Substitutions in a minibinder against a DUF5606 protein

The target is a DUF5606 domain-containing protein from Saprospiraceae.

Target sequence: MKLDNVISVSGLSGLHKLIATRPNGLLIESFENGKRQFVSVRKHQFTPLVSIGIYTYTDVAALDDVLTKVDTSIAETPLPELNDKSENLRAWFKTIVADHDEDRVHINDIRKVIKWYTFLKQHAWEMINETEEVMPQPADAQPDATAEQPSEE

Starting 71-residue minibinder: GFYEAVEEMARNGAPLDFIFIYVNEYFRLNPGISYEEQAERIEEVIRRLGLSEKEARAFRTLIKTLRRRAQ

Computed backbone of the complex, before any changes:
């Protein structure tokens, strides 16, 4: 599983595919309807899912590993209701990440994991589990194929 | 180059979440850079920007993922 181009954008619902970076923001695409829009760094905070770790008592579990565990466990341990009792949400999450740090991992973080799994399963599961990459054009922050490859140092 | 672009973004007041996205996208567009070298470059970004432990947390999560992919 690769979450490299999956982002959450403040003020927008759902998750988005990163299409291109630009000097002052991002071009993103809705997984739900394919609509592209520009989002400004001045108006939005961006949370790349690849940047998210779930605190454990000894280390950090990367979100992609956590979501993989949710999926492989779903037949035996179904998802709780999103607004279930906090104790039920935590008990469920202990079956996924047994050593999660209960002082740092809040109930709302557990709800986000459930929401993100449900969203990705419905809208993006094939893409994030794809094994072959398409070689994109160099990032001049445009979907235009005329851009040159980035220089290396 | 890569480090100059990252340092320029920081000097211009770009938020760290945007700098993180730029760094990750640079590696995605440059697949010839090995996962271990990507991780090493992110370590250098943390050092050059003088990031605190809290500020560097997202970058270190990505480093962990990249090093796991390199194995």
């Amino acid at each position: 599983m690769k979450l490299d181009n999956v982002i959450s954008v403040s003020g927008l619902s759902g998750l988005h595919k990163l299409i291109a970076t630009r000097p002052n923001g991002l071009l993103i695409e809705s997984f739900e309807n394919g609509k592209r829009q520009f989002v400004s760094v001045r108006k939005h905070q961006f949370t790349p899912l690849v940047s998210i770790g779930i605190y454990t008592y000894t280390d950090v579990a990367a979100l992609d590993d956590v979501l993989t565990k949710v999926d492989t466990s779903i037949a035996e341990t179904p998802l709780p209701e999103l607004n279930d009792k906090s104790e039920n949400l935590r008990a469920w999450f202990k079956t996924i990440v047994a050593d999660h740090d209960e002082d740092r991992v809040h109930i709302n973080d557990i709800r986000k994991v459930i929401k993100w799994y449900t969203f990705l399963k419905q809208h993006a599961w094939e893409m994030i589990n794809e094994t072959e990459e398409v070689m994109p054009q160099p990032a001049d922050a445009q979907p235009d194929a005329t851009a040159e490859q980035p220089s290396e140092e | 180059g890569f480090y100059e672009a990252v340092e320029e973004m920081a000097r211009n007041g770009a938020p760290l979440d945007f700098i993180f996205i730029y760094v990750n996208e640079y590696f995605r567009l440059n697949p010839g850079i090995s996962y271990e070298e990507q991780a090493e470059r992110i370590e250098e970004v943390i050092r050059r920007l003088g990031l605190s432990e809290k500020e560097a947390r997202a970058f270190r999560t990505l480093i962990k993922t990249l090093r796991r992919r390199a194995q």

Every structure and every effect on binding described here is a computed prediction, not a measurement.

Does predicted binding rise when the starting binder takes I21L and E25T? No, it falls sharply. In the binder's second helix, I21 rests against the target's L26, F46 and P48, and E25 against its T21. The variant cannot be placed reliably on the target, so no new contacts show which substitution is responsible. The starting design is kept.

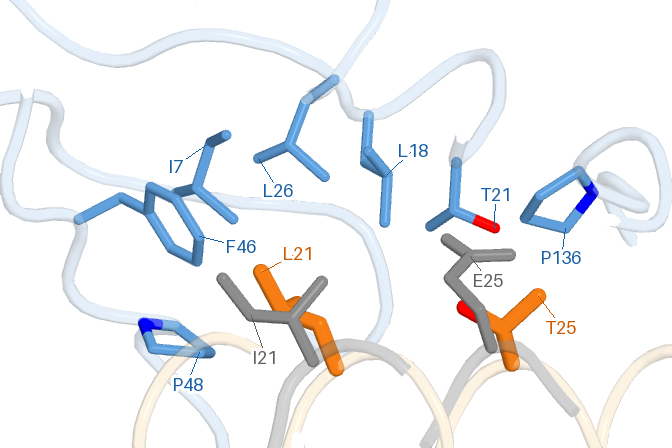
I21L and E25T, with old side chains in gray, new ones in orange and target residues, including T21, L26, F46 and P48, in blue. Only one of the repeated predictions is pictured each time, with dashes for its possible hydrogen bonds; the description keeps to bonds found in a majority of the models.

Is complex formation predicted to be favoured or disfavoured by L29F with K64D? Disfavoured. The binder's L29 only grazes the target, and F29 finds no lasting contact. K64, in the fourth helix, forms a salt bridge with target D59 and a hydrogen bond to the backbone of V60. Aspartate loses both, which is the likelier cost.

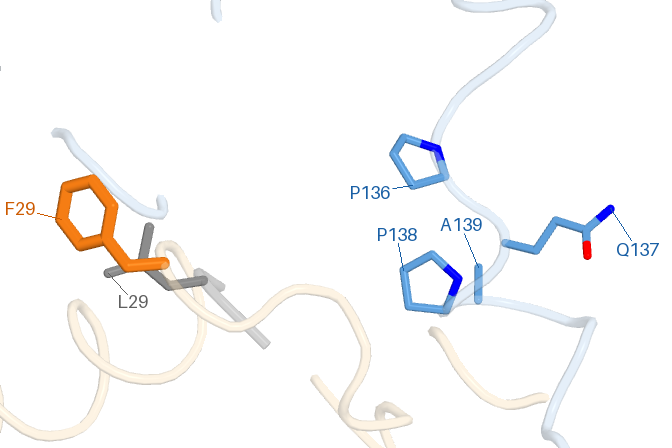
L29F beside target P136, Q137, P138 and A139.

Suppose the binder takes I21S and R57Y: would that be an upgrade for predicted binding? No, a large downgrade, with no dependable bound arrangement. Small, polar serine is probably a poor replacement for isoleucine against the target's oily L26, F46 and P48. The binder also gives up R57, which lies against target Y55 and hydrogen-bonds to it, so either substitution could contribute.

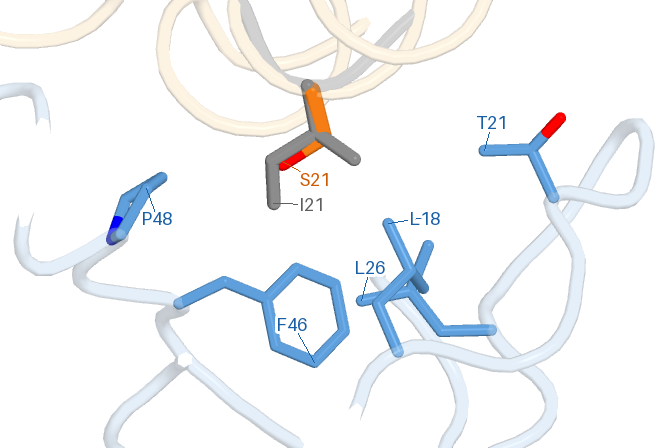
I21S laid onto the earlier design's pose, near target L26, F46 and P48.

Are F18W, R28H and R68E likely to make the binder stickier? No, it is predicted to be less sticky. Its W18 keeps most of the phenylalanine's partners but trades target P23 for A145, and its H28 gains a hydrogen bond to target D4, as the binder shifts. R68 had salt bridges with the target's D64 and D65. Glutamate instead puts negative charge beside D65, a plausible source of the loss.

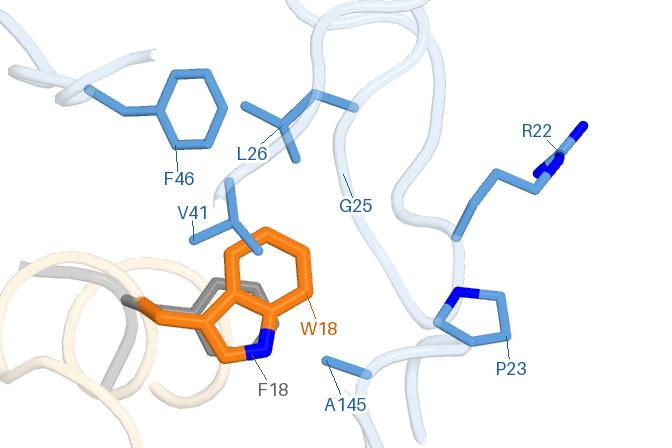
F18W among target P23, G25, L26, V41, F46 and A145.

Which is predicted to bind more tightly, the F2H and E25W variant or the best design so far? Neither; they look about equivalent. Binder position 2 stays off the target. W25 spreads across the target strand from L18 to T21, where glutamate reached only T21, but the binder moves and its N24 loses a hydrogen bond to the backbone of target D4. Gain and loss may cancel, and neither substitution is kept.

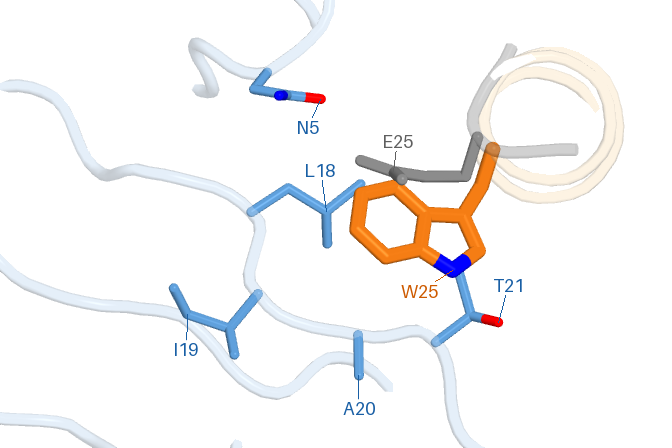
E25W beside target L18, I19, A20 and T21.

Do I21L and A58S do anything to predicted binding? Yes, they weaken it greatly. Binder position 58 just brushes target S51 either way, while L21 keeps the target's L26, F46 and P48 and adds I7. These contacts do not explain the drop. Still, both designs containing I21L fare badly, suggesting that isoleucine's particular shape matters here.

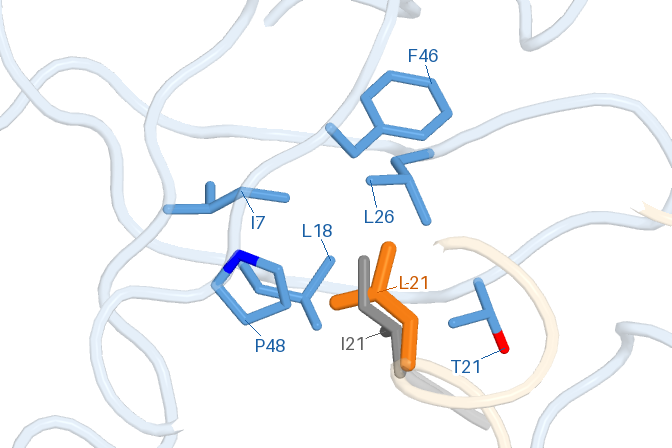
I21L among target I7, L26, F46 and P48.

Does predicted binding rise after F20M, R57N and K64E? No, it falls steeply. The binder's F20 covered target P48, V50 and S51, whereas methionine reaches only P48. Its N57 lets go of target Y55, and its E64 loses the bonds to target D59 and V60. The binder also shifts, losing further contacts and picking up others. Removing both positive side chains from the fourth helix may matter, but no substitution is isolated.

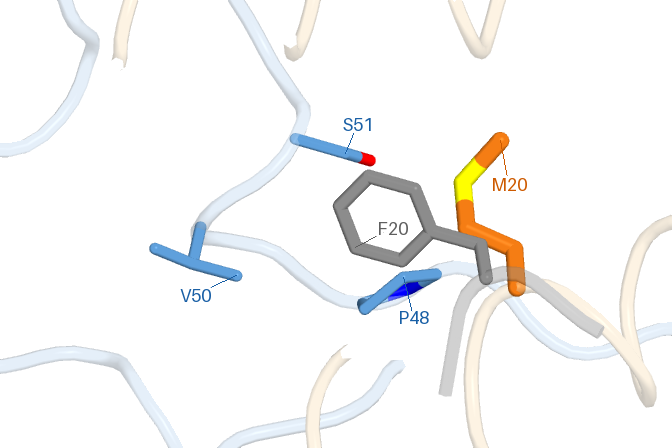
F20M near target P48, V50 and S51.

Do P31W, Y35K and K64R favour or disfavour the modelled complex? They strongly disfavour it, leaving the binder's position uncertain. Its P31 and Y35 had little to do with the target, and arginine preserves the charge that K64 offered target D59. The old contacts give no clear explanation, though replacing a loop proline could disturb the binder's own fold.

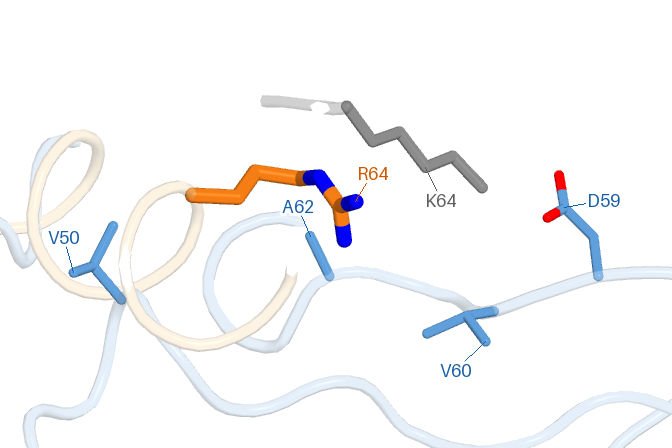
K64R laid onto the earlier design's pose, near target D59 and V60.

Would swapping in D17A and N24I be an upgrade for predicted binding? Yes, an upgrade. These second-helix positions give up hydrogen bonds to the target backbone, at F46 and D4 respectively. The binder's A17 only skims target F46 and P48, its I24 rests against target D4, and its I21 now reaches target I7. A less polar helix face may suit this largely hydrophobic patch. Both substitutions are carried forward into the best design so far.

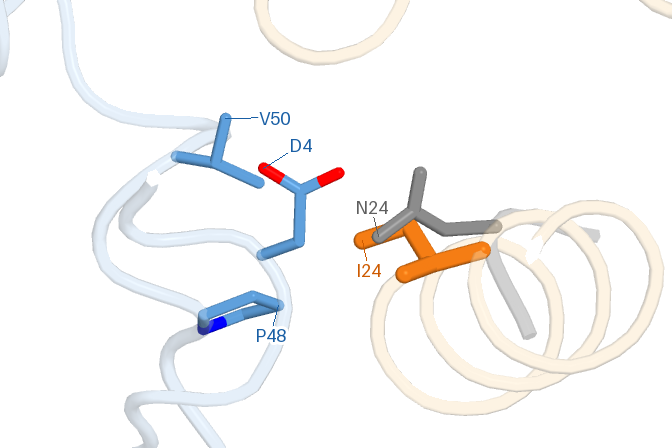
N24I near target D4, P48 and V50.

Are N30H, Y35W and K64R likely to make this new binder stickier? No, likely less sticky. In the best design so far, N30 hydrogen-bonds to the backbone of target A141 and Y35 to target E132, and both links disappear. The binder's R64 keeps the salt bridge with target D59 but misses the V60 backbone, and a shift takes its I21 off target F46. Keeping the positive charge is apparently not enough to offset these losses.

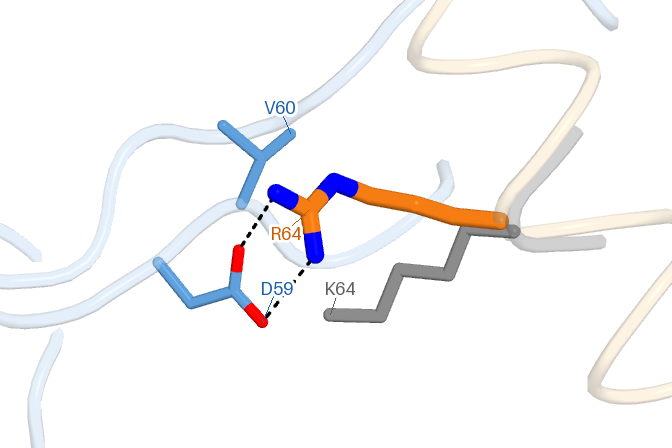
K64R beside target D59 and V60.

Between the best design so far and its K64E and R69I variant, which is predicted to bind more tightly? The best design so far, by a wide margin; the variant has no trustworthy placement. Glutamate would set negative charge against target D59. Isoleucine would relieve the binder's R69 of its like-charged neighbour, target K2, but forfeit a salt bridge with target D4. Losing both charge pairs may be the problem.

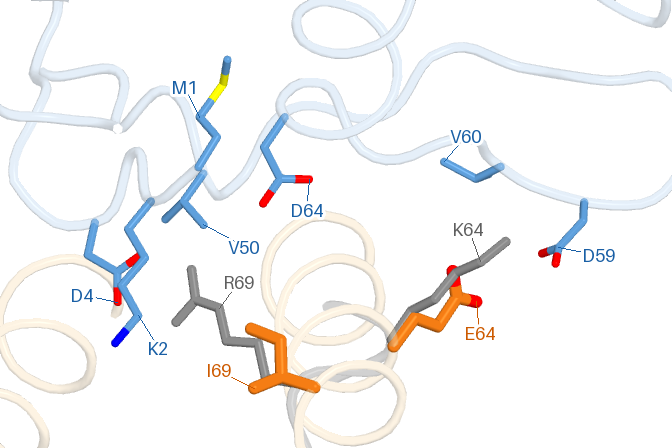
R69I and K64E laid onto the earlier design's pose, near target K2, D4, D59 and V60.

Does pairing F18D with Y35F affect predicted binding at all? Yes, it weakens it severely. The binder's F18 nestles among target P23, G25, L26, V41 and F46, whereas aspartate hardly reaches V41 and F46. The nearby binder residues P15 and I21 lose contacts too. A short, charged side chain in this hydrophobic site is the probable culprit, although Y35F also removes the hydroxyl that bonded to target E132.

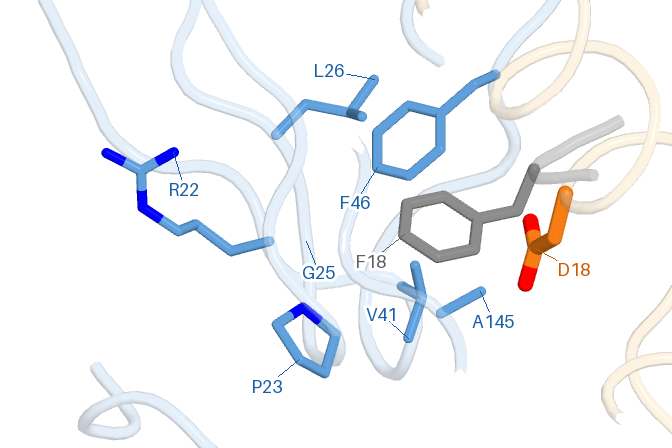
F18D among target P23, G25, L26, V41 and F46.

Does predicted binding rise after P15L and P31I? No, it falls a long way, and no convincing complex emerges. Both prolines sit in binder loops, P15 against target V41 and P31 against target Q137. The replacements are still hydrophobic, so the missing ingredient may be proline's rigid hold on the backbone.

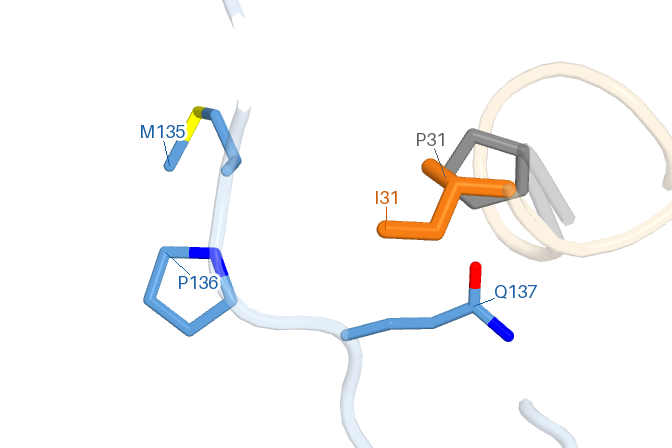
P31I laid onto the earlier design's pose, near target M135, P136 and Q137.

Is the modelled complex favoured or disfavoured by G1N with R57M? Neither; it is about as favourable. The binder's first residue contributes little either way. Its M57 loses arginine's hydrogen bonds to target Y55 and the G53 backbone, but still lies against Y55 and adds V60 as the binder shifts. A long, flexible side chain may be enough here, even without charge. Neither substitution is kept.

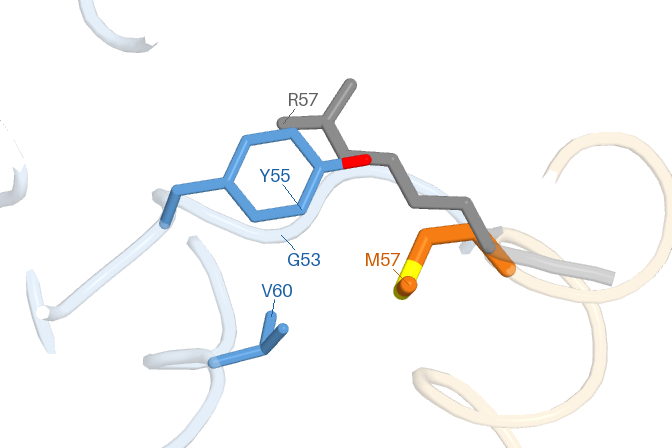
R57M near target G53, Y55 and V60.

Suppose the binder takes A14Q and T61V: is that an upgrade for predicted binding? Yes, it is. Its Q14, in a loop, hydrogen-bonds to target N24 where alanine made no lasting contact. In the fourth helix, V61 keeps target S51 and A62 and adds G53 as the binder resettles. Exchanging threonine's hydroxyl for a methyl group may improve that fit, though either substitution could supply the gain. Both join the best design so far.

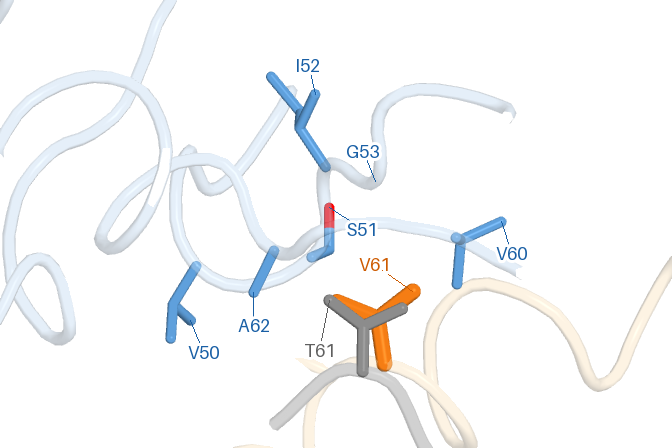
T61V near target S51, I52, G53 and A62.

Are A17N and E25D likely to make the binder stickier? No, predicted binding is about unchanged. The binder's N17 restores a hydrogen bond to the backbone of target F46. Its D25 meets target L18 and bonds to both the side chain and backbone of T21, and after a shift its R28 bonds to the backbone of target I19. The extra bonds may only repay the cost of shedding water from polar groups. The pair is not kept.

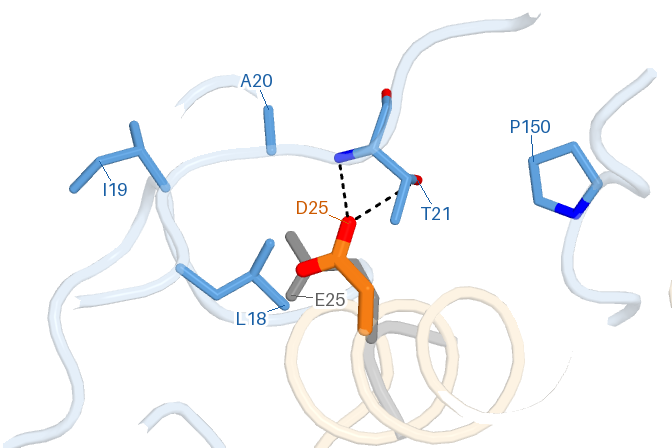
E25D beside target L18, I19, A20 and T21.

Which is expected to bind more tightly, the E25V and L62Y variant or the best design so far? Neither; they look much alike. The binder's V25 touches target L18 as well as T21, and its Y62 keeps target V50 while adding a hydrogen bond to D4. The binder shifts and its I24 and R28 gain contacts, yet the additions bring no clear benefit. Position 25 appears tolerant, and the best design so far stands.

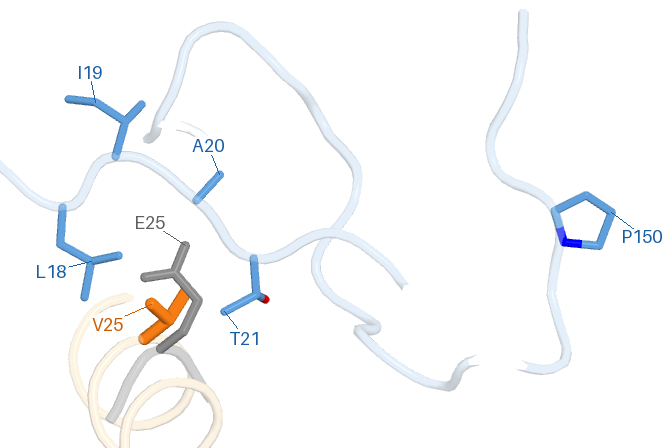
E25V beside target L18, I19, A20 and T21.

Do F20Y and N30S do anything to predicted binding? Yes, they weaken it greatly. The binder's N30 is now only marginally in touch with the target, and serine makes no lasting contact. Its Y20 leaves target V50 and S51 and scarcely meets P48, while a shift pulls its F18 off target P23. The added hydroxyl may fit poorly here and displace the helix.

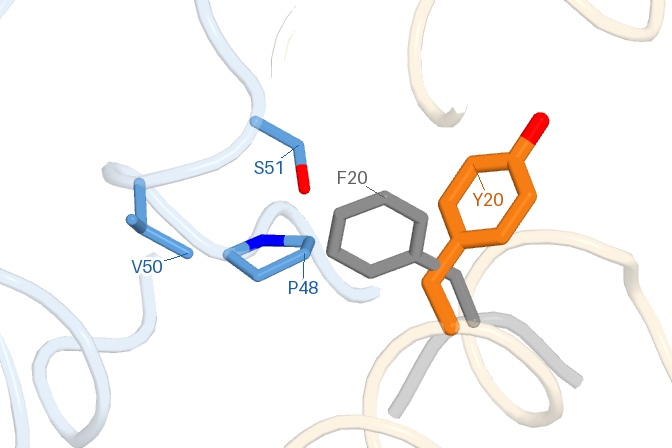
F20Y near target P48, V50 and S51.

Does predicted binding rise after F20L, E25D and T65V? Yes, it rises. The binder's L20 touches only target P48, so covering V50 and S51 from this position is apparently dispensable. The binder shifts, bringing its I24 onto target P48, while its V65 lightly meets target V50, A62 and D64. Its D25 and R28 again bond to target T21 and I19. E25D brought no gain alongside A17N, so it may need its new partners or owe the improvement to them. All three substitutions are kept.

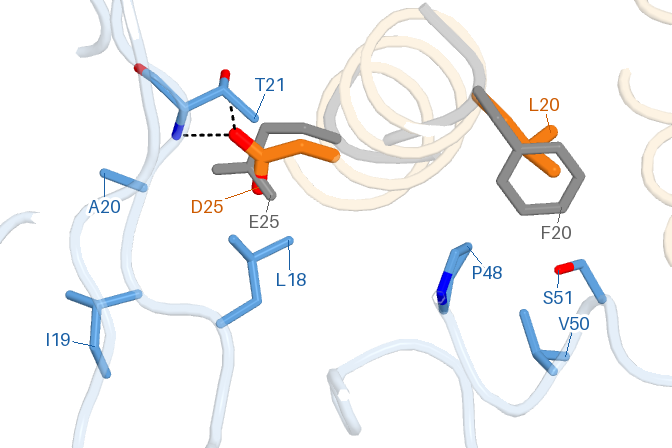
E25D and F20L near target L18, I19, T21, P48, V50 and S51.

Which design comes out best overall? The last one, which carries A14Q, D17A, F20L, N24I, E25D, T61V and T65V. Its interface is confidently modelled, and it is predicted to bind far better than the starting design.

Final sequence: GFYEAVEEMARNGQPLAFILIYVIDYFRLNPGISYEEQAERIEEVIRRLGLSEKEARAFRVLIKVLRRRAQ

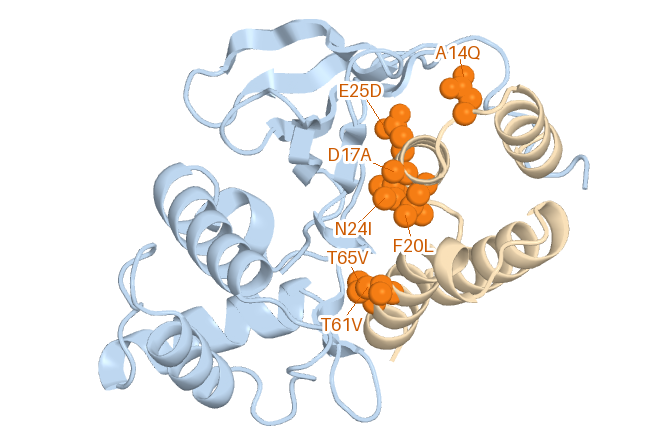
The final complex, with the target in pale blue, the binder in pale orange and side chains that differ from the start as orange spheres.

What does this target want from a binder? The predictions favour a hydrophobic second helix, with F18 against target L26, V41 and F46, I21 against target I7, L18, L26, F46 and P48, and I24 and L20 beside target P48. Binder position 25 accepts varied side chains, with aspartate offering hydrogen bonds to target T21. On the fourth helix, they favour a long side chain at 57 against target Y55, nonpolar V61 and L62 along target V50 to G53, and positive charges: K64 for target D59, R68 for target D64 and D65, and R69 for target D4.

Since substitutions always come in groups, individual preferences remain inferences. The predictions argue against acidic residues at binder positions 18, 64 and 68, leucine or serine at 21, tyrosine at 20, and replacing the loop prolines P15 and P31. Even arginine at 64 appears only in designs predicted to bind less well, and extra contacts alone do not ensure a predicted gain.